# Editing a minibinder against yeast Aim41

The target is Altered inheritance of mitochondria protein 41 (Aim41), from the yeast family Saccharomycetaceae. The site is a mostly helical surface rich in charged and polar side chains, and the binder has 63 residues.

Target sequence: MNFMLRRNGGQFQKFGFFIRCNSTESFYSKAILGLKKDLKQAMLAKDDLKKTTIRNMLSTIKNKEIDAKDTKFDEFTLFGIYSKLINQRKDSISDYLKNNREDLAGKEEQELKLIQTYLDSLPIASPQEIDTKVEKFLNDLKEKEGTVPMKDVFSKVDWNTLTKEWKASQSMIKSSIVSKYKNIF

Starting binder: VREYARRIYRRYRKARKRAFRRYIRRNAARFKNKADRIYAEKQLYYQNYRDDMRFYNFLFDNV

In silico complex, binder last:
């Protein structure tokens, strides 16, 4: 059941059940509602690590929405946000270990692992899945057309179709092509 | 309305960042290394979260 029956922070309700325009069925909206649900569960369980981590995730999402004036927020938006938060934790772990603070590094690692589970839940192909599909695409292209300059490889891609079928952004696919091109051509 | 609220909240974030930088400078003797500063910044963020989200919700929320 969705959160049409809120009582706080944004209060109220009632029963019933109305779909609002801002709560349409996008994955983005559902993922944010899932985070809010998990935050409530962490608060009830008094799980401070989950509570603070999810609050940071929600705050970062809200800041992204404020700073970006476009209206398209999707699963790739969340992928970028969660990846950045994970990288921040990796950097903090490195700094904590350099200063012999394994206690703080351990807590940061737990937060990183939590954010990773949310990243992994996104309907987006793993880097390994993308690399495998890219390798097959490039090998098939080489077999059909011989050696193709990298610039022409990008023009041979039907981006609208592949991004949907591969569950990968154009930038993710391009990065994989750049990294795999030399090994195949 | 939404653009006005966005400007106000951005200014609020800038003020929060300036206050944090001032706090770090005034308490520099307590922060011996980068790890201490990272930890302090994280703790201040968690302490401020509820007030920040209450203000955000006041500005943007359809209650």
């Amino acid at each position: 059941m969705n959160f049409m029956l809120r009582r706080n922070g944004g209060q109220f309700q009632k029963f019933g059940f109305f779909i609002r325009c801002n709560s349409t069925e996008s994955f983005y909206s559902k993922a944010i509602l899932g985070l809010k649900k998990d935050l409530k569960q962490a608060m009830l369980a008094k799980d401070d690590l989950k509570k603070t981590t999810i609050r940071n995730m929600l705050s970062t999402i809200k800041n992204k929405e404020i700073d970006a004036k476009d209206t398209k927020f999707d699963e790739f938006t969340l992928f970028g946000i969660y990846s950045k938060l994970i990288n921040q934790r990796k950097d903090s772990i490195s700094d904590y270990l350099k200063n012999n603070r394994e206690d703080l590094a351990g807590k940061e690692e737990q937060e990183l692992k939590l954010i990773q589970t949310y990243l992994d839940s996104l309907p987006i192909a793993s880097p390994q899945e993308i690399d495998t599909k890219v390798e097959k695409f490039l090998n098939d292209l080489k077999e059909k057309e011989g050696t193709v300059p990298m610039k022409d490889v990008f023009s041979k891609v039907d981006w609208n179709t592949l991004t949907k079928e591969w569950k990968a952004s154009q930038s993710m696919i391009k990065s994989s092509i750049v990294s795999k091109y030399k090994n195949i051509f | 309305v939404r653009e006005y609220a966005r400007r106000i909240y951005r200014r609020y974030r800038k003020a929060r960042k300036r206050a944090f930088r001032r706090y770090i400078r005034r308490n520099a003797a307590r922060f011996k290394n980068k790890a201490d500063r990272i930890y302090a910044e994280k703790q201040l963020y968690y302490q401020n979260y509820r007030d920040d989200m209450r203000f955000y919700n006041f500005l943007f929320d359809n209650v």

All structures and effects on binding here are computed, not measured. Each variant is compared with the parent, the best design so far, and its edits carry forward only if it does better.

## R to Q at position 10, K to R at position 42

Q: Binder R10, in the first helix, forms a salt bridge with target D67. Binder K42, in the second, bridges to target E108 and E111. Do these edits sacrifice binding strength?

A: Yes, predicted strength falls. R42 keeps both bridges, while Q10 hydrogen-bonds to D67 and the I66 backbone. Losing the charge at position 10 may be the cost, though neither edit is tested alone.

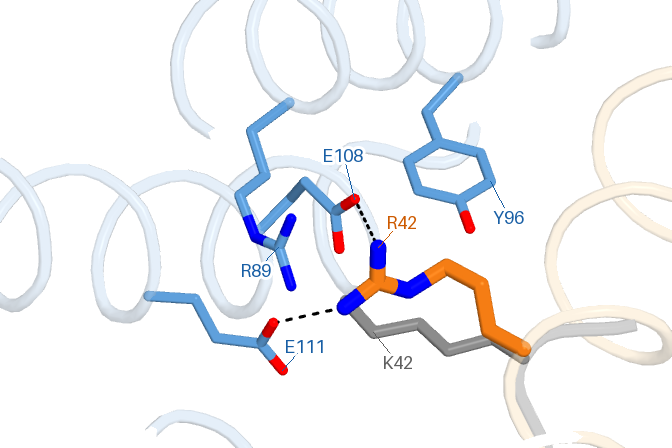
K to R at position 42 near target R89, Y96, E108 and E111, with the old side chain gray, the new orange and target residues blue. These views use one predicted model apiece and draw its polar contacts as dashes; the description keeps to bonds found in a majority of the models.

## R to I at position 10, K to R at position 34, K to Y at position 42

Q: Binder R10 and K42 pair with those acids, and K34 with target D95. Do these edits weaken the interaction?

A: Yes, the predicted interaction is far weaker, with no reliable pose. Uncharged I10 and Y42 cannot form salt bridges, a plausible cause.

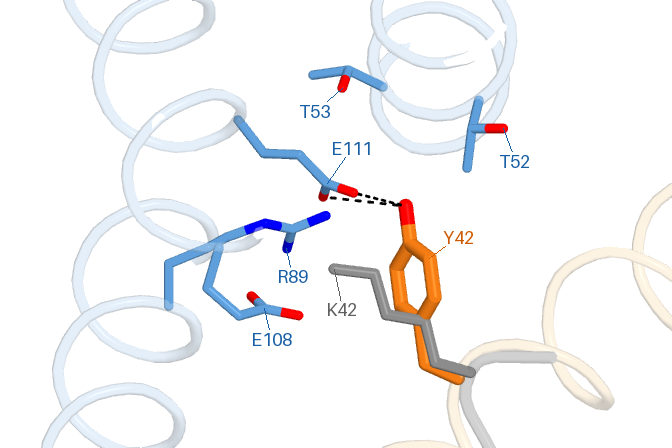
K to Y at position 42 near target T52, T53, R89, E108 and E111.

## K to Y at position 42, M to Y at position 53

Q: Binder K42 pairs with two glutamates, and M53 rests against target K62. Would this variant bind better or worse than the parent?

A: Far worse, by prediction, and its placement is uncertain. Both variants with Y42 fare badly, suggesting that the glutamates need a positive partner.

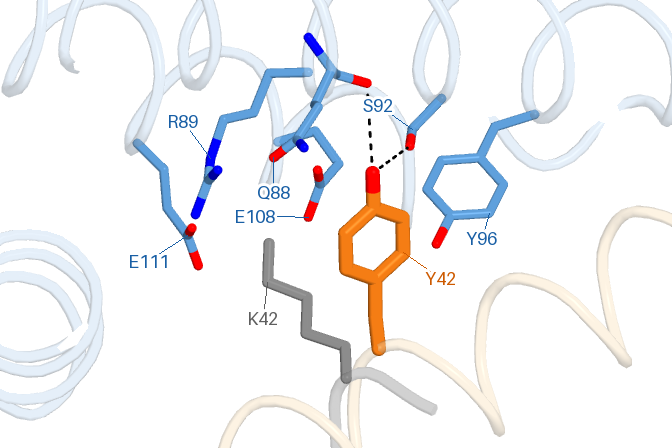
K to Y at position 42 near target Q88, R89, S92, Y96, E108 and E111.

## R to V at position 13, N to F at position 33

Q: Binder R13 hydrogen-bonds to target N63 and bridges to D67, while loop residue N33 hydrogen-bonds to target N99. Does this variant weaken or strengthen the association?

A: It greatly weakens the modelled association, leaving no trustworthy pose. Neither hydrophobic replacement can supply those polar bonds, which may explain the drop.

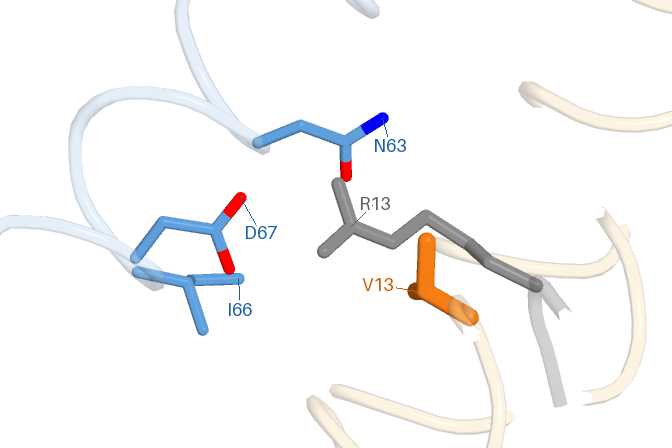
R to V at position 13 near target N63, I66 and D67.

## Y to H at position 9, M to E at position 53

Q: Binder Y9 lies against target I66, and M53 against K62. What consequence do these edits have for binding?

A: Predicted binding becomes much weaker, without a dependable pose. Both replacements are more polar and may cover the target's nonpolar carbons less well.

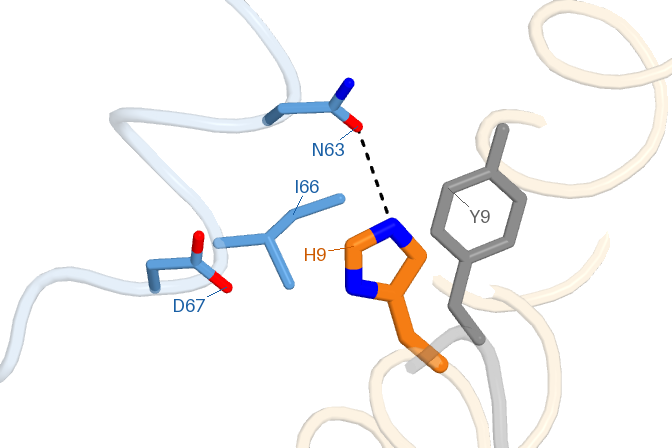
Y to H at position 9 near target N63, I66 and D67.

## R to W at position 6, R to F at position 13, I to V at position 38

Q: Binder R6 hydrogen-bonds to the target's I66 backbone, R13 holds N63 and D67, and I38 touches S92, D95 and Y96. Do these edits sacrifice binding strength?

A: Yes, much predicted strength is lost, and no clear pose emerges. Aromatic rings probably substitute poorly for the arginines' polar tips, although the smaller V38 could contribute.

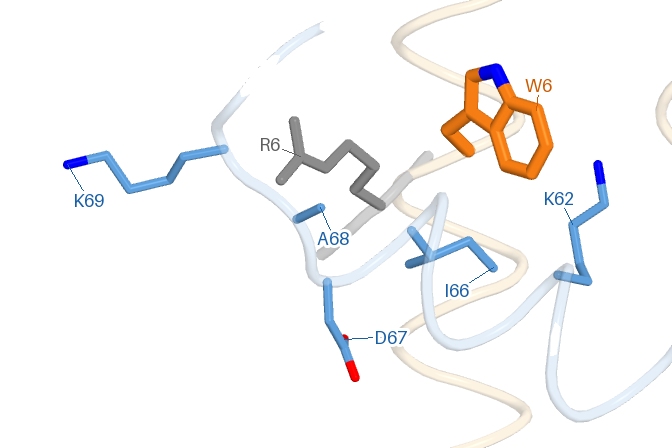
R to W at position 6 near target K62, I66, D67, A68 and K69.

## N to Q at position 33, Y to H at positions 46 and 49

Q: Binder N33 bonds to target N99, Y46 touches T52 and bonds to E111, and Y49 leans on R55. Do these edits weaken the interaction?

A: Yes, the computed interaction weakens sharply. With no convincing pose, contacts cannot reveal which edit matters.

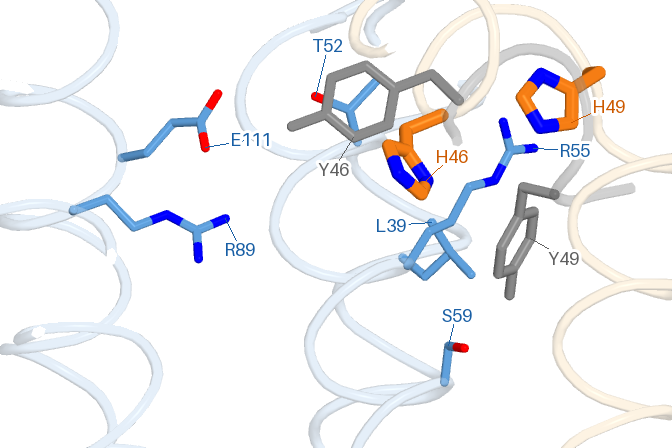
Y to H at positions 46 and 49, laid onto the parent's pose, near target L39, T52, R55, S59, R89 and E111.

## E to D at position 3, R to E at position 13, Y to W at position 45

Q: Binder E3 grazes target K69, R13 pairs with D67, and Y45 hydrogen-bonds to N56 and S59. Would this variant bind better or worse?

A: Far worse, in a prediction that settles on no firm pose. E13 would likely repel D67, and W45 may be too bulky.

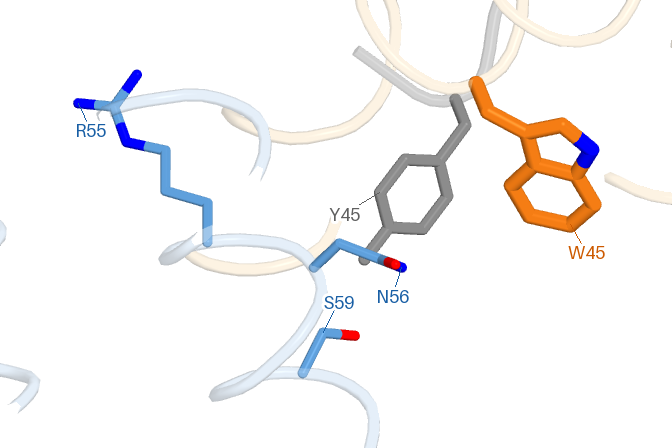
Y to W at position 45 near target R55, N56 and S59.

## N to I at position 33, Y to I at position 56

Q: Binder N33 bonds to target N99, and binder Y56 covers target K62 and I66. Does this variant weaken or strengthen the association?

A: It weakens the predicted association greatly, and the pose is unresolved. Isoleucine may lack the ring's reach across both residues.

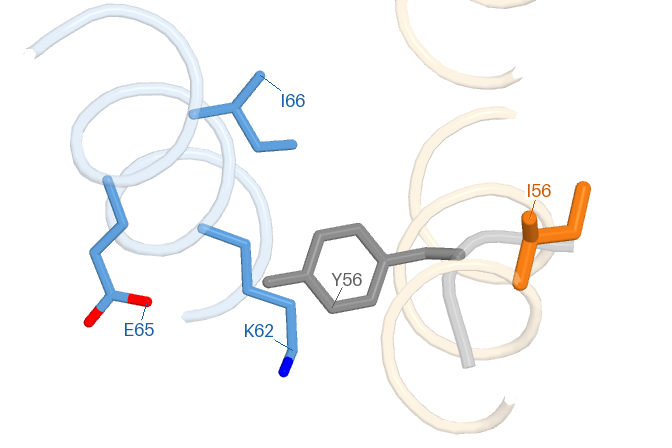
Y to I at position 56, laid onto the parent's pose, near target K62, E65 and I66.

## Y to Q at position 45, Y to E at position 46

Q: Binder Y45 bonds to target N56 and S59, while Y46 touches T52 and bonds to E111. What consequence do these edits have?

A: Predicted binding becomes stronger, and this variant becomes the parent. Q45 has no steady contact, and E46 touches T52 but sits near the like-charged E111, so these contacts do not explain the gain. The shifted pose might: binder Y9 gains a hydrogen bond to target N63, and binder D36 a bridge to target R101, although N33 loses its bond to N99.

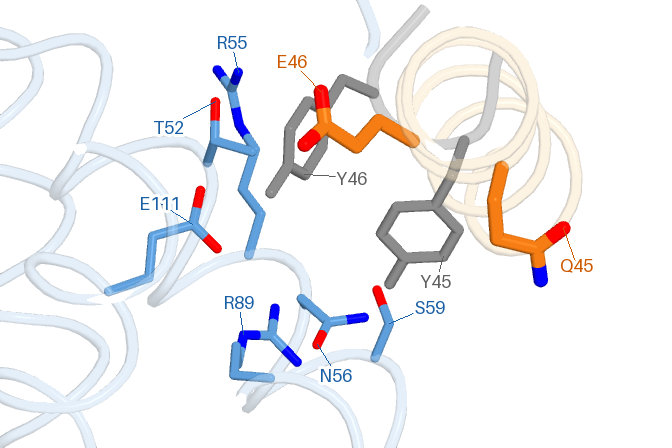
Y to Q at position 45 and Y to E at position 46 near target T52, R55, N56, S59, R89 and E111.

## A to K at position 29, N to T at position 33

Q: Binder A29 has no steady target contact, and N33 now simply rests on target N99. Do these edits sacrifice binding strength?

A: Yes, predicted strength drops. The pose shifts, K29 finds no lasting partner, and T33 only brushes N99. These small contact changes leave the cause unclear.

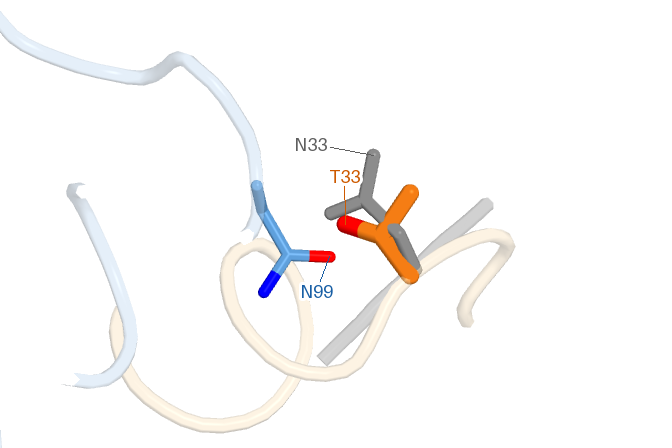
N to T at position 33 near target N99.

## Y to R at position 39, K to R at position 42

Q: Binder Y39 sits against target L104, and K42 bridges to E108 and E111. Do these edits weaken the interaction?

A: Yes, the modelled interaction is much weaker, with no credible pose. Two arginines a helical turn apart might crowd each other beside those glutamates.

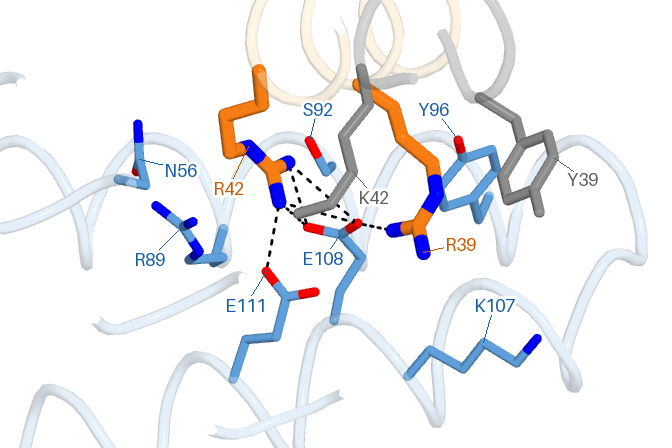
Y to R at position 39 and K to R at position 42 near target N56, R89, S92, Y96, K107, E108 and E111.

## A to G at position 35, E to V at position 46, Y to S at position 56

Q: Binder A35 nestles against target Y96, N99 and R101, E46 touches T52, and Y56 covers K62 and I66. Would this variant bind better or worse?

A: It is expected to bind far worse. V46 keeps T52, but G35 only skims Y96 and N99, and S56 loses I66. Thinner packing at both ends of the helix is a likely reason.

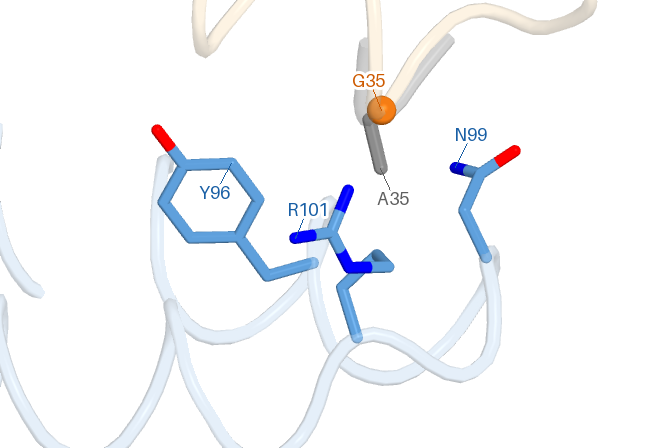
A to G at position 35 near target Y96, N99 and R101.

## N to F at position 33, R to M at position 50, M to H at position 53

Q: Binder N33 touches target N99, R50 sits near the like-charged R55, and M53 meets S59 and K62. Does this variant weaken or strengthen the association?

A: It weakens the predicted association severely, and no pose is secure. Any relief of repulsion at position 50 is apparently outweighed, perhaps because rings fit poorly at 33 or 53.

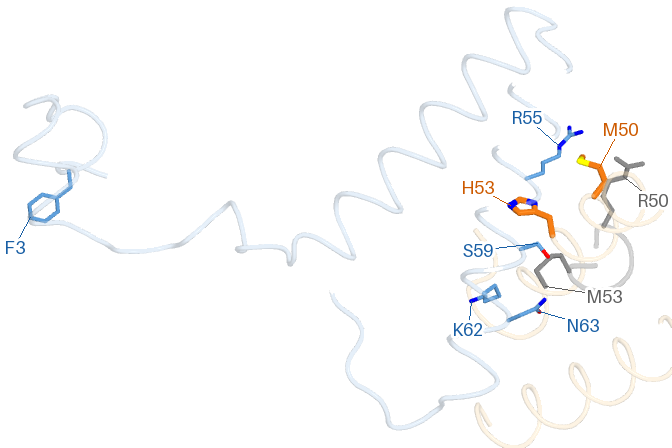
R to M at position 50 and M to H at position 53 near target F3, R55, S59, K62 and N63.

## R to Y at position 10, N to T at position 33, Y to L at position 39

Q: Binder R10 touches target I66 and bridges to D67, N33 meets N99, and Y39 meets L104. What consequence do these edits have?

A: Computed binding becomes much weaker. L39 keeps L104, but T33 hardly reaches N99 and Y10 only grazes D67. The lost salt bridge is the likeliest cause.

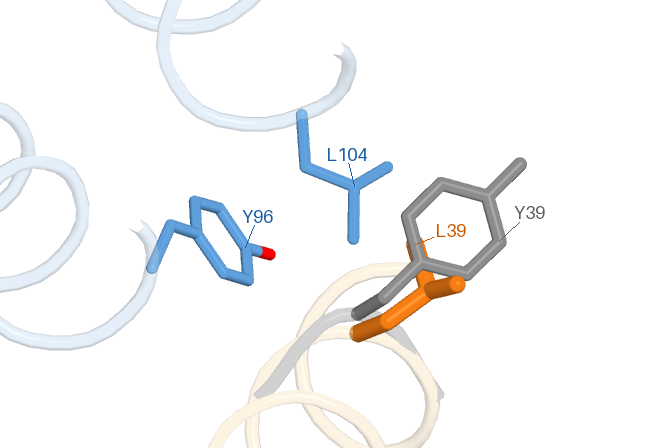
Y to L at position 39 near target Y96 and L104.

## A to R at position 19, N to T at position 33, Y to R at position 39

Q: Binder A19 has no steady target contact, N33 touches target N99, and Y39 touches L104. Do these edits sacrifice binding strength?

A: No, predicted strength improves, and the edits are kept. R19 and T33 contribute little direct contact. In a shifted pose, R39 lies along L104 and the like-charged K107 and bridges to E108 and E111, while binder A35 gains a backbone hydrogen bond to target Y96. The new bridges probably help, but R39 fared badly alongside R42, so its value seems to depend on context.

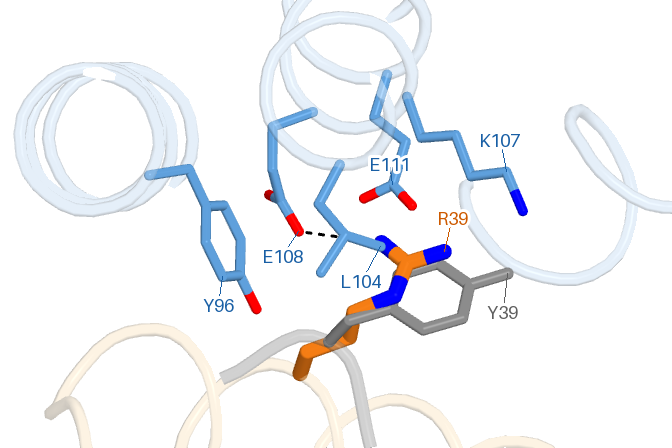
Y to R at position 39, with the old binder laid onto the new pose, near target Y96, L104, K107, E108 and E111.

## The resulting design

The best design carries R19, T33, R39, Q45 and E46. It is predicted to bind far better than the start, with a confidently modelled interface.

Final binder: VREYARRIYRRYRKARKRRFRRYIRRNAARFKTKADRIRAEKQLQEQNYRDDMRFYNFLFDNV

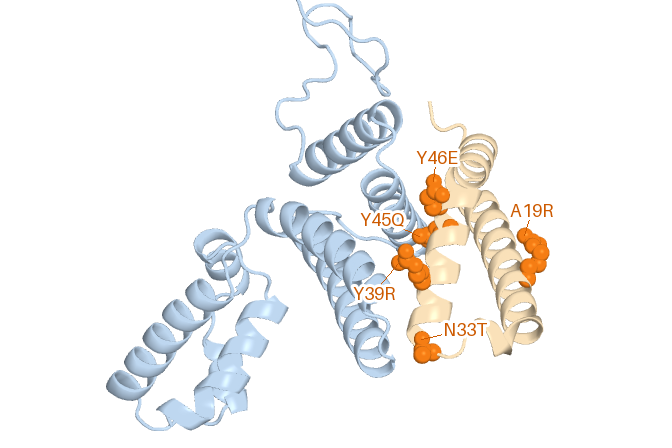
The whole final complex, with the target pale blue, the binder pale orange and side chains that differ from the start as orange spheres.

## What this target wants

The predictions favor positive side chains at two acidic patches: binder R10 and R13 facing target D67, and binder R39 and K42 facing target E108 and E111. Binder R6 adds hydrogen bonds to the target backbone at I66 and A68.

They also favor packing from binder Y9, M53 and Y56 around target K62 and I66, from Y49 against target L39, R55 and L58, and from a small alanine at 35 against target Y96. At 45 and 46, polar side chains are preferred to the tyrosine pair: in the final model, Q45 hydrogen-bonds to target N56, and E46 bridges to target K51 and R55.

The predictions argue against removing the positive charge at 10, 13 or 42, using arginine at 42, replacing M53, or shrinking the side chains at 35 and 56. Every variant combines edits, so each single-position preference remains an inference.